Scientist: The target is a putative enzyme related to lactoylglutathione lyase, from Pseudonocardiaceae: MTAGDQNIDSVLAGVAVADFEAAQSWYSKLFGREPDVVPTEGIAEWQLAPNAWVQLTENPDRAGKSSVVIGVRDLAAQVKSIEAAGFTAGAVEEYPGIVKTSTIFDAEGNEVTFVEELTE

The starting design is an 80-residue minibinder: QKKKRKTPLGAFIERSIRKYVKKHGLDISGYDLNDQEDFIKAFDIALKDYFKRKGLSFEEYEKKKQYVRRLLKRQWREVN

In silico complex, binder last:
């Protein structure tokens, strides 16, 4: 937490799918745990960091068009973890001195990119 | 009609470039990072500095420059 005045307290990144049950299973495996909150039918939420959530929603009209960038402290560890869960992570792409990235797509085409920032 | 905009990952990369440039006292003020070619040129300033600091050869820098250029071009996608 910064010492400054901060009115905004949290954020959820929305990911829309048509096949909610399949997607909930997929994201639970990707994140390594069941949803932290299921507020209502067709919504599942994971708290990935203290003030940052992914919200999976059943919404066929928007399905497959979401793109989420998730910052991680150690990309190699993240890739190892998701591969142990049975995923094929995208090739690690290095932008020397700047970032490393790995991208995976869910079954409906939503894009999830894990990024390690290399600038210190 | 063929408009392109920076992807979310491209925006994350821009933020990281600006951190690198600030940390190492580099100047990218002459580039508009919302322009694809300028974005690539600004990144190249950081990349060249990185290779210089690591003591890596000019030949290795040139190879990586071309690879990174291809990656960066993928960070612009068509919009309506």
């Amino acid at each position: 937490m910064t010492a400054g005045d901060q009115n905004i307290d949290s954020v959820l990144a929305g990911v829309a799918v048509a096949d909610f049950e399949a997607a909930q299973s997929w994201y639970s495996k990707l994140f390594g745990r069941e949803p932290d909150v299921v507020p209502t039918e067709g919504i599942a939420e994971w708290q990935l960091a203290p003030n940052a959530w992914v919200q999976l929603t059943e919404n066929p009209d928007r399905a497959g068009k979401s793109s989420v960038v998730i910052g991680v402290r150690d990309l190699a560890a993240q890739v190892k973890s998701i591969e142990a869960a049975g995923f094929t992570a995208g090739a690690v792409e290095e932008y020397p001195g700047i970032v490393k990235t790995s991208t995976i797509f869910d079954a409906e085409g939503n894009e999830v990119t894990f990024v390690e920032e290399l600038t210190e | 009609q063929k408009k392109k905009r920076k992807t979310p990952l491209g925006a994350f990369i821009e933020r990281s470039i600006r951190k690198y440039v600030k940390k190492h006292g580099l100047d990218i003020s002459g580039y508009d990072l919302n322009d694809q070619e300028d974005f690539i040129k600004a990144f190249d300033i950081a990349l060249k500095d990185y290779f210089k600091r690591k003591g890596l050869s000019f030949e290795e820098y040139e190879k990586k420059k071309q690879y990174v250029r291809r990656l960066l071009k993928r960070q612009w996608r068509e919009v309506n």

Where does it sit?

Colleague: Across the target's strands, including V69, Y95, V99 and E117, and a loop containing P96 and G97. Binder helix 1 lies on the strands, while helices 2 and 3 gather around target Y95 and P96. All structures and outcomes here are computed, not measured.

Scientist: What does the first round's mutation, K64->M in helix 3, do?

Colleague: The modelled interaction is essentially unchanged. Lysine and methionine both rest against target P96, suggesting the charge matters little. The starting design remains the current lead.

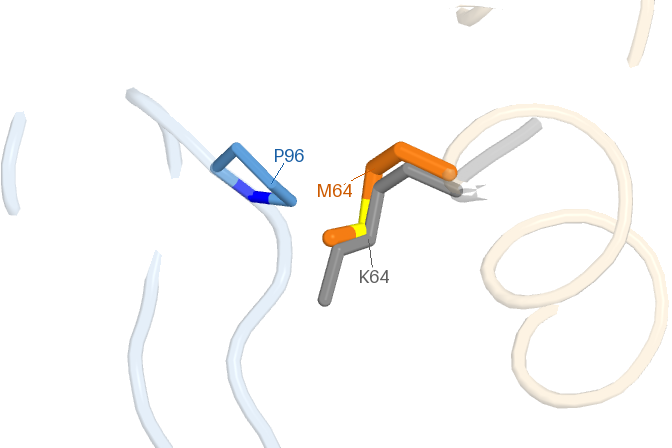
K64->M beside target P96, with the old side chain gray, the new one orange and target residues blue. Each close-up shows one of several predicted models, with close polar atoms joined by dashes; the description keeps to bonds found in a majority of the models.

Scientist: And K19->E in helix 1?

Colleague: The modelled interaction gets weaker, so K19 stays. Its salt bridge with target E117 gives way to neighbouring negative charges, whose repulsion probably outweighs a new hydrogen bond to target T119.

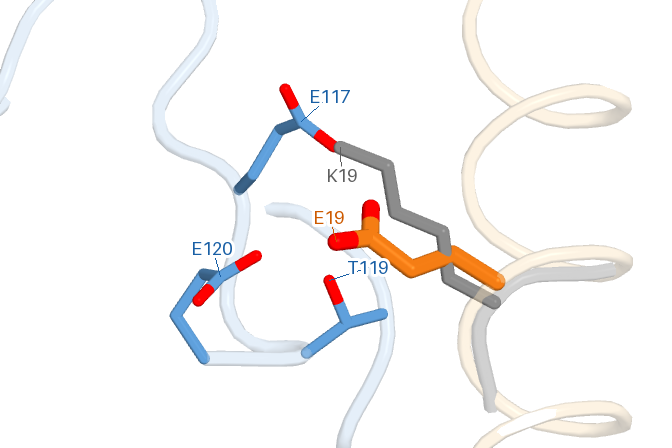
K19->E with target E117, T119 and E120.

Scientist: What about I17->M, in the same helix?

Colleague: This strengthens the modelled interaction and becomes the current lead. Either side chain only grazes target I98, but binder S16 now settles against that residue, so the benefit may be indirect.

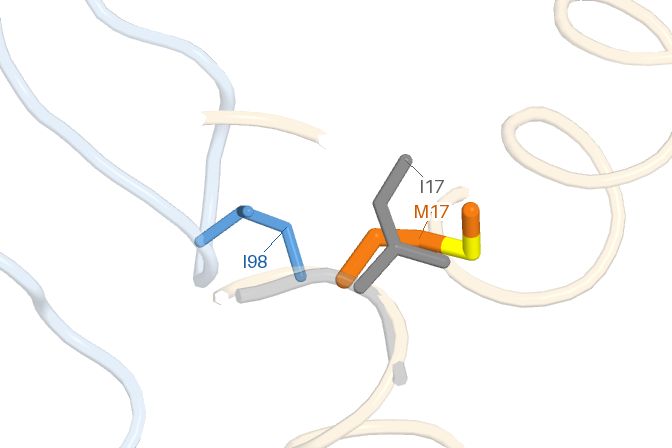
I17->M near target I98.

Scientist: F12->W together with S16->V?

Colleague: The modelled interaction gets stronger, and both carry forward. Tryptophan still covers target V69 and V115, trades V99 for G71, and hydrogen-bonds to E117. Valine gives up serine's bond to target E117 but adds packing against V99 and T119. The pair seems to fill this largely nonpolar patch better, though neither can be credited alone.

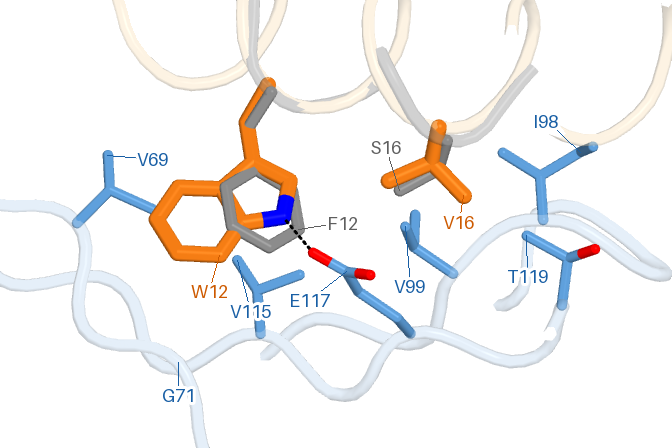
F12->W and S16->V with target V69, G71, I98, V99, V115, E117 and T119.

Scientist: How does Y50->Q fare in helix 2?

Colleague: It weakens the modelled interaction and is dropped. Tyrosine lies against target P96 and G97. Glutamine hydrogen-bonds to their backbone but packs only against P96, which binder V68 gains and F51 loses as a contact. An aromatic ring may suit proline's surface better.

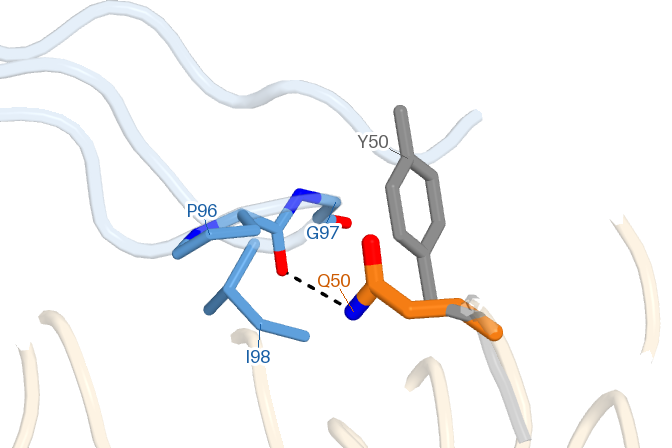
Y50->Q with target P96, G97 and I98.

Scientist: K41->E in helix 2 with L71->R in helix 3?

Colleague: The modelled interaction comes out weaker, and neither is kept. Binder position 41 has no lasting target contact either way. Arginine preserves leucine's packing on target E93 and Y95 and adds a salt bridge to E93, so the contacts don't explain the decline.

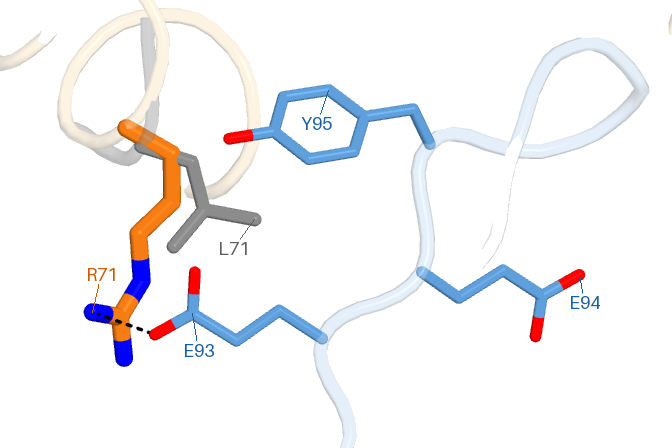
L71->R with target E93, E94 and Y95.

Scientist: Suppose L71->R comes with P8->N and Y67->I instead?

Colleague: Then the modelled interaction gets stronger, and all three join the current lead. In helix 1, proline only skimmed target S67 and V69; asparagine hydrogen-bonds to S67's backbone and side chain and leans on V69. Arginine keeps the old packing and bonds to the backbone of target E94. In helix 3, isoleucine loses tyrosine's faint touch on target E93 and E94. The new hydrogen bonds may help, but no mutation is isolated.

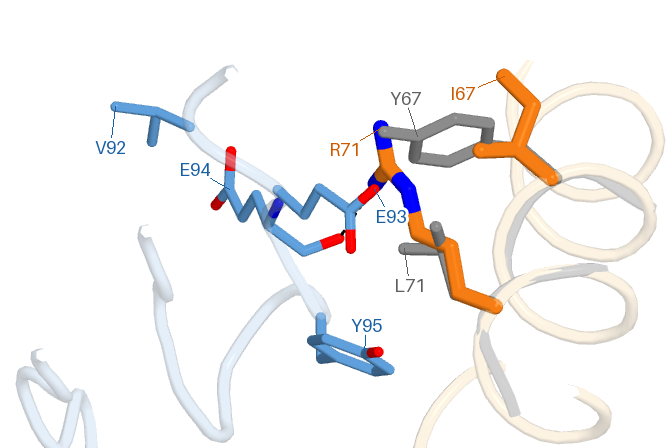
L71->R and Y67->I near target V92, E93, E94 and Y95.

Scientist: I13->L and Y20->F, both in helix 1?

Colleague: A weaker modelled interaction results, so both are discarded. Leucine keeps target Y95 and adds V99, while phenylalanine retains tyrosine's contacts with I98 and T119. Binder N8 loses its bond to target S67's side chain, but the cause is unclear.

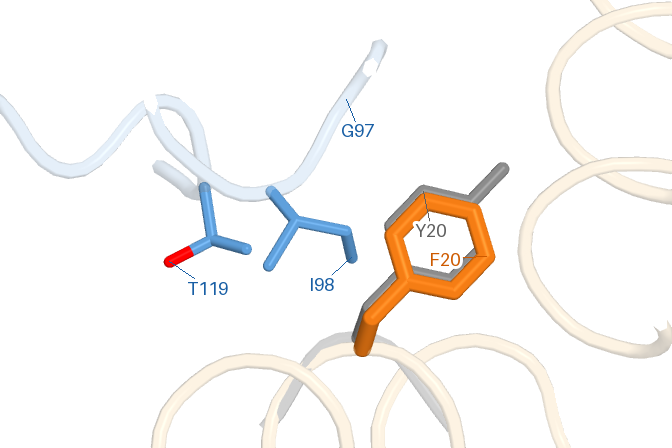
Y20->F with target G97, I98 and T119.

Scientist: What happens with V16->L and R71->K?

Colleague: The modelled interaction weakens, leaving the current lead in place. Lysine reproduces arginine's contacts, but leucine loses valine's contacts with target I98 and T119. Binder W12 also loses its bond to target E117, and binder Y20 parts from target T119. Leucine may be too bulky, although lysine could contribute too.

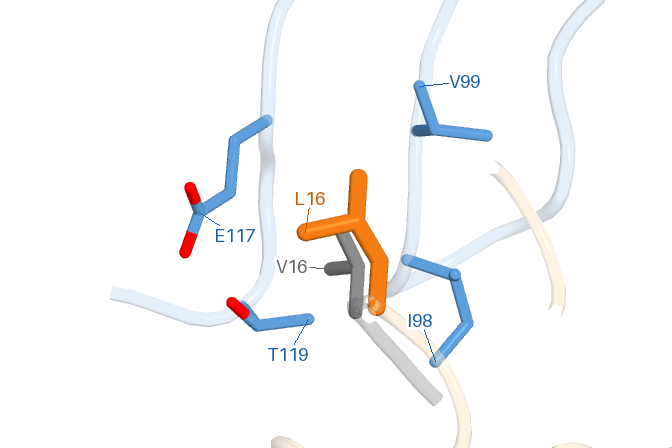
V16->L with target I98, V99, E117 and T119.

Scientist: And A11->K in helix 1?

Colleague: The modelled interaction gets stronger, making this the current lead. Neither residue holds a target contact, and binder N8 loses its bond to target S67's side chain, so the contacts leave the gain unexplained.

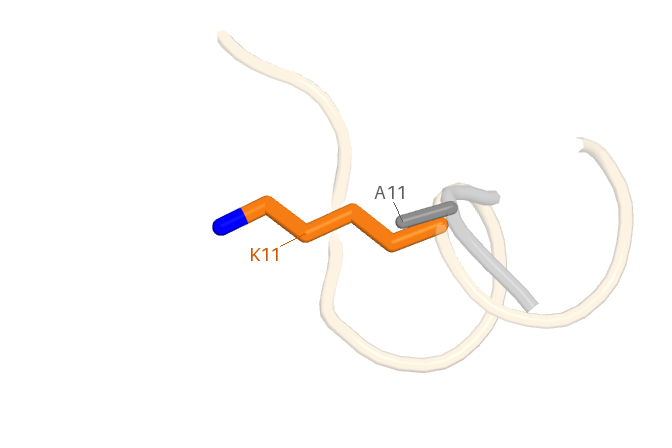
A11->K, with no target residue close enough to draw.

Scientist: F43->L, R71->H and R77->N together?

Colleague: They weaken the modelled interaction and are set aside. In helix 2, leucine loses phenylalanine's packing on target Y95 and I98. Histidine keeps arginine's packing but not its bond to target E94's backbone. Asparagine, in a binder strand, forfeits the salt bridge with target E111. Any of these losses could matter.

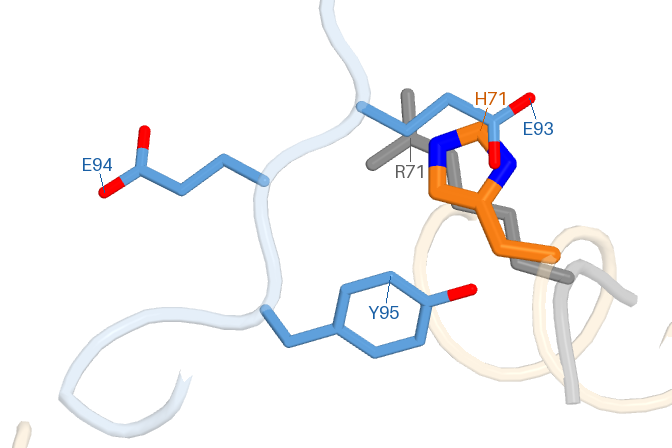
R71->H with target E93, E94 and Y95.

Scientist: What about L9->D, V68->L and R74->H?

Colleague: The modelled interaction gets much weaker, and none survives. In helix 1, L9 rested on target T101 and T113; aspartate hydrogen-bonds to T113 but leaves T101 and brings negative charge near E111. In helix 3, H74 lacks arginine's salt bridge to target E93, though binder R71 forms one. L68 packs against target Y95 and P96, which valine only brushed. Repulsion and lost packing at position 9 are plausible causes, but aren't isolated.

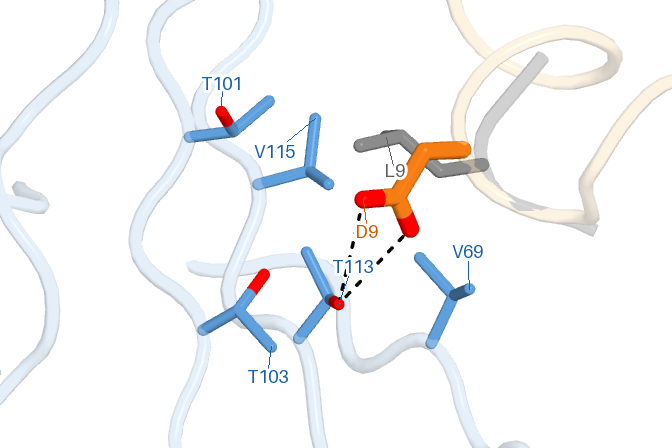
L9->D with target V69, T101, T103, T113 and V115.

Scientist: L72->S alone, in helix 3?

Colleague: The modelled interaction is weaker, so leucine stays. It lies against target Y95, which serine scarcely reaches. New contacts from binder I13 and R71 apparently cannot replace that nonpolar cover.

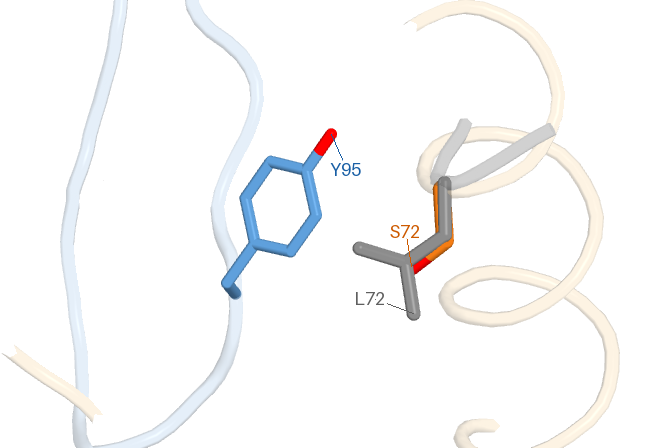
L72->S beside target Y95.

Scientist: How does Y50->Q behave in the current lead?

Colleague: Again the modelled interaction weakens, and tyrosine stays. This time glutamine both packs against target P96 and G97 and bonds to their backbone, suggesting that merely reaching them is no substitute for the ring.

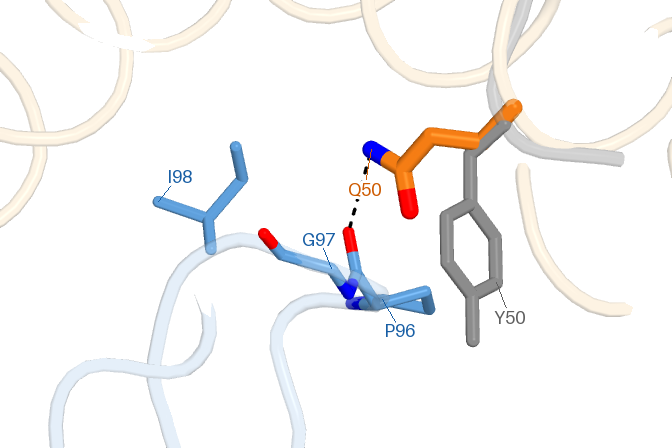
Y50->Q with target P96, G97 and I98.

Scientist: And Y50->S?

Colleague: The modelled interaction becomes far weaker, so serine is dropped. It bonds to target P96's backbone but loses tyrosine's packing on P96 and G97, while binder V16 loses target V99. Such a small side chain probably leaves the loop exposed.

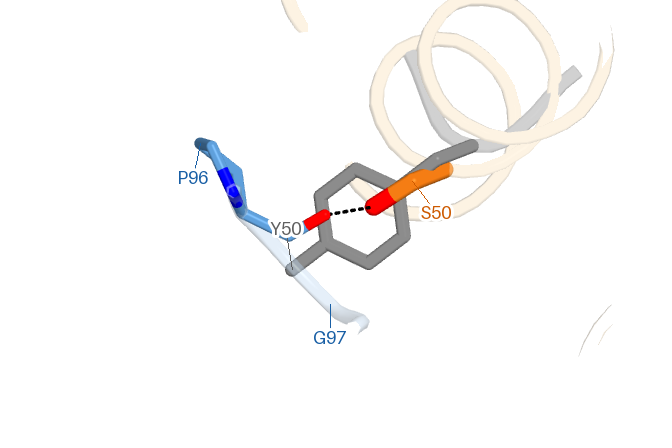
Y50->S with target P96 and G97.

Scientist: N8->H, V16->I and Y50->F?

Colleague: The modelled interaction gets weaker, and the current lead stands. Each replacement keeps its predecessor's contacts: histidine with target S67's backbone, isoleucine with the patch around V99, and phenylalanine with P96 and G97. However, binder W12 loses its hydrogen bond and R15 its salt bridge to target E117. As with leucine, extra bulk at position 16 may disturb that area, though the other mutations could be responsible.

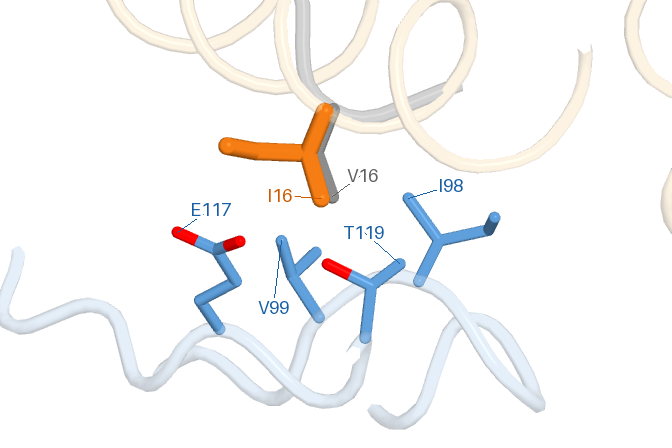
V16->I with target I98, V99, E117 and T119.

Scientist: Which design is best overall?

Colleague: The one carrying P8->N, A11->K, F12->W, S16->V, I17->M, Y67->I and L71->R. Its modelled interaction is far stronger than the starting design's, and the interface is confidently predicted.

Its sequence is: QKKKRKTNLGKWIERVMRKYVKKHGLDISGYDLNDQEDFIKAFDIALKDYFKRKGLSFEEYEKKKQIVRRRLKRQWREVN

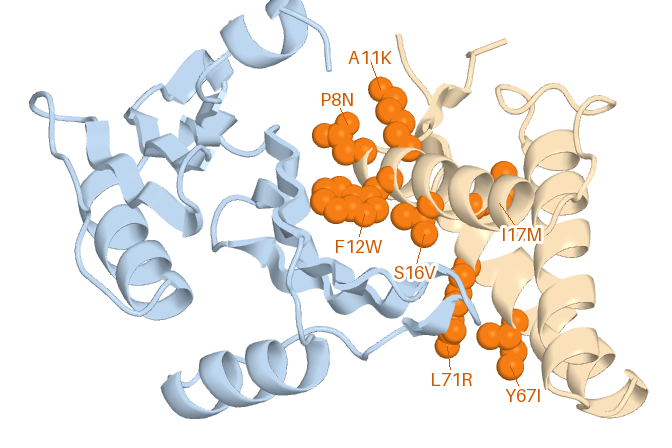
The final complex, with the target pale blue, the binder pale orange and side chains that differ from the start as orange spheres.

Scientist: So what does this target want from a binder?

Colleague: The predictions favor nonpolar cover of its strands by binder L9, W12, I13, a compact V16 and Y20. Around target Y95 and P96, they favor substantial side chains: binder F43, L47, F51 and especially Y50 and L72, where single mutations show the cost of substitution.

The favored design also meets the target's acids with positive charge: binder R15 and K19 at target E117, R74 at E93, and R77 at E111. Binder N8 and R71 supply hydrogen bonds to the target's backbone.

The predictions argue against acidic residues near target E117 and probably E111, against trading packing at binder positions 50 and 72 for smaller polar side chains, and, more tentatively, against anything larger than valine at position 16.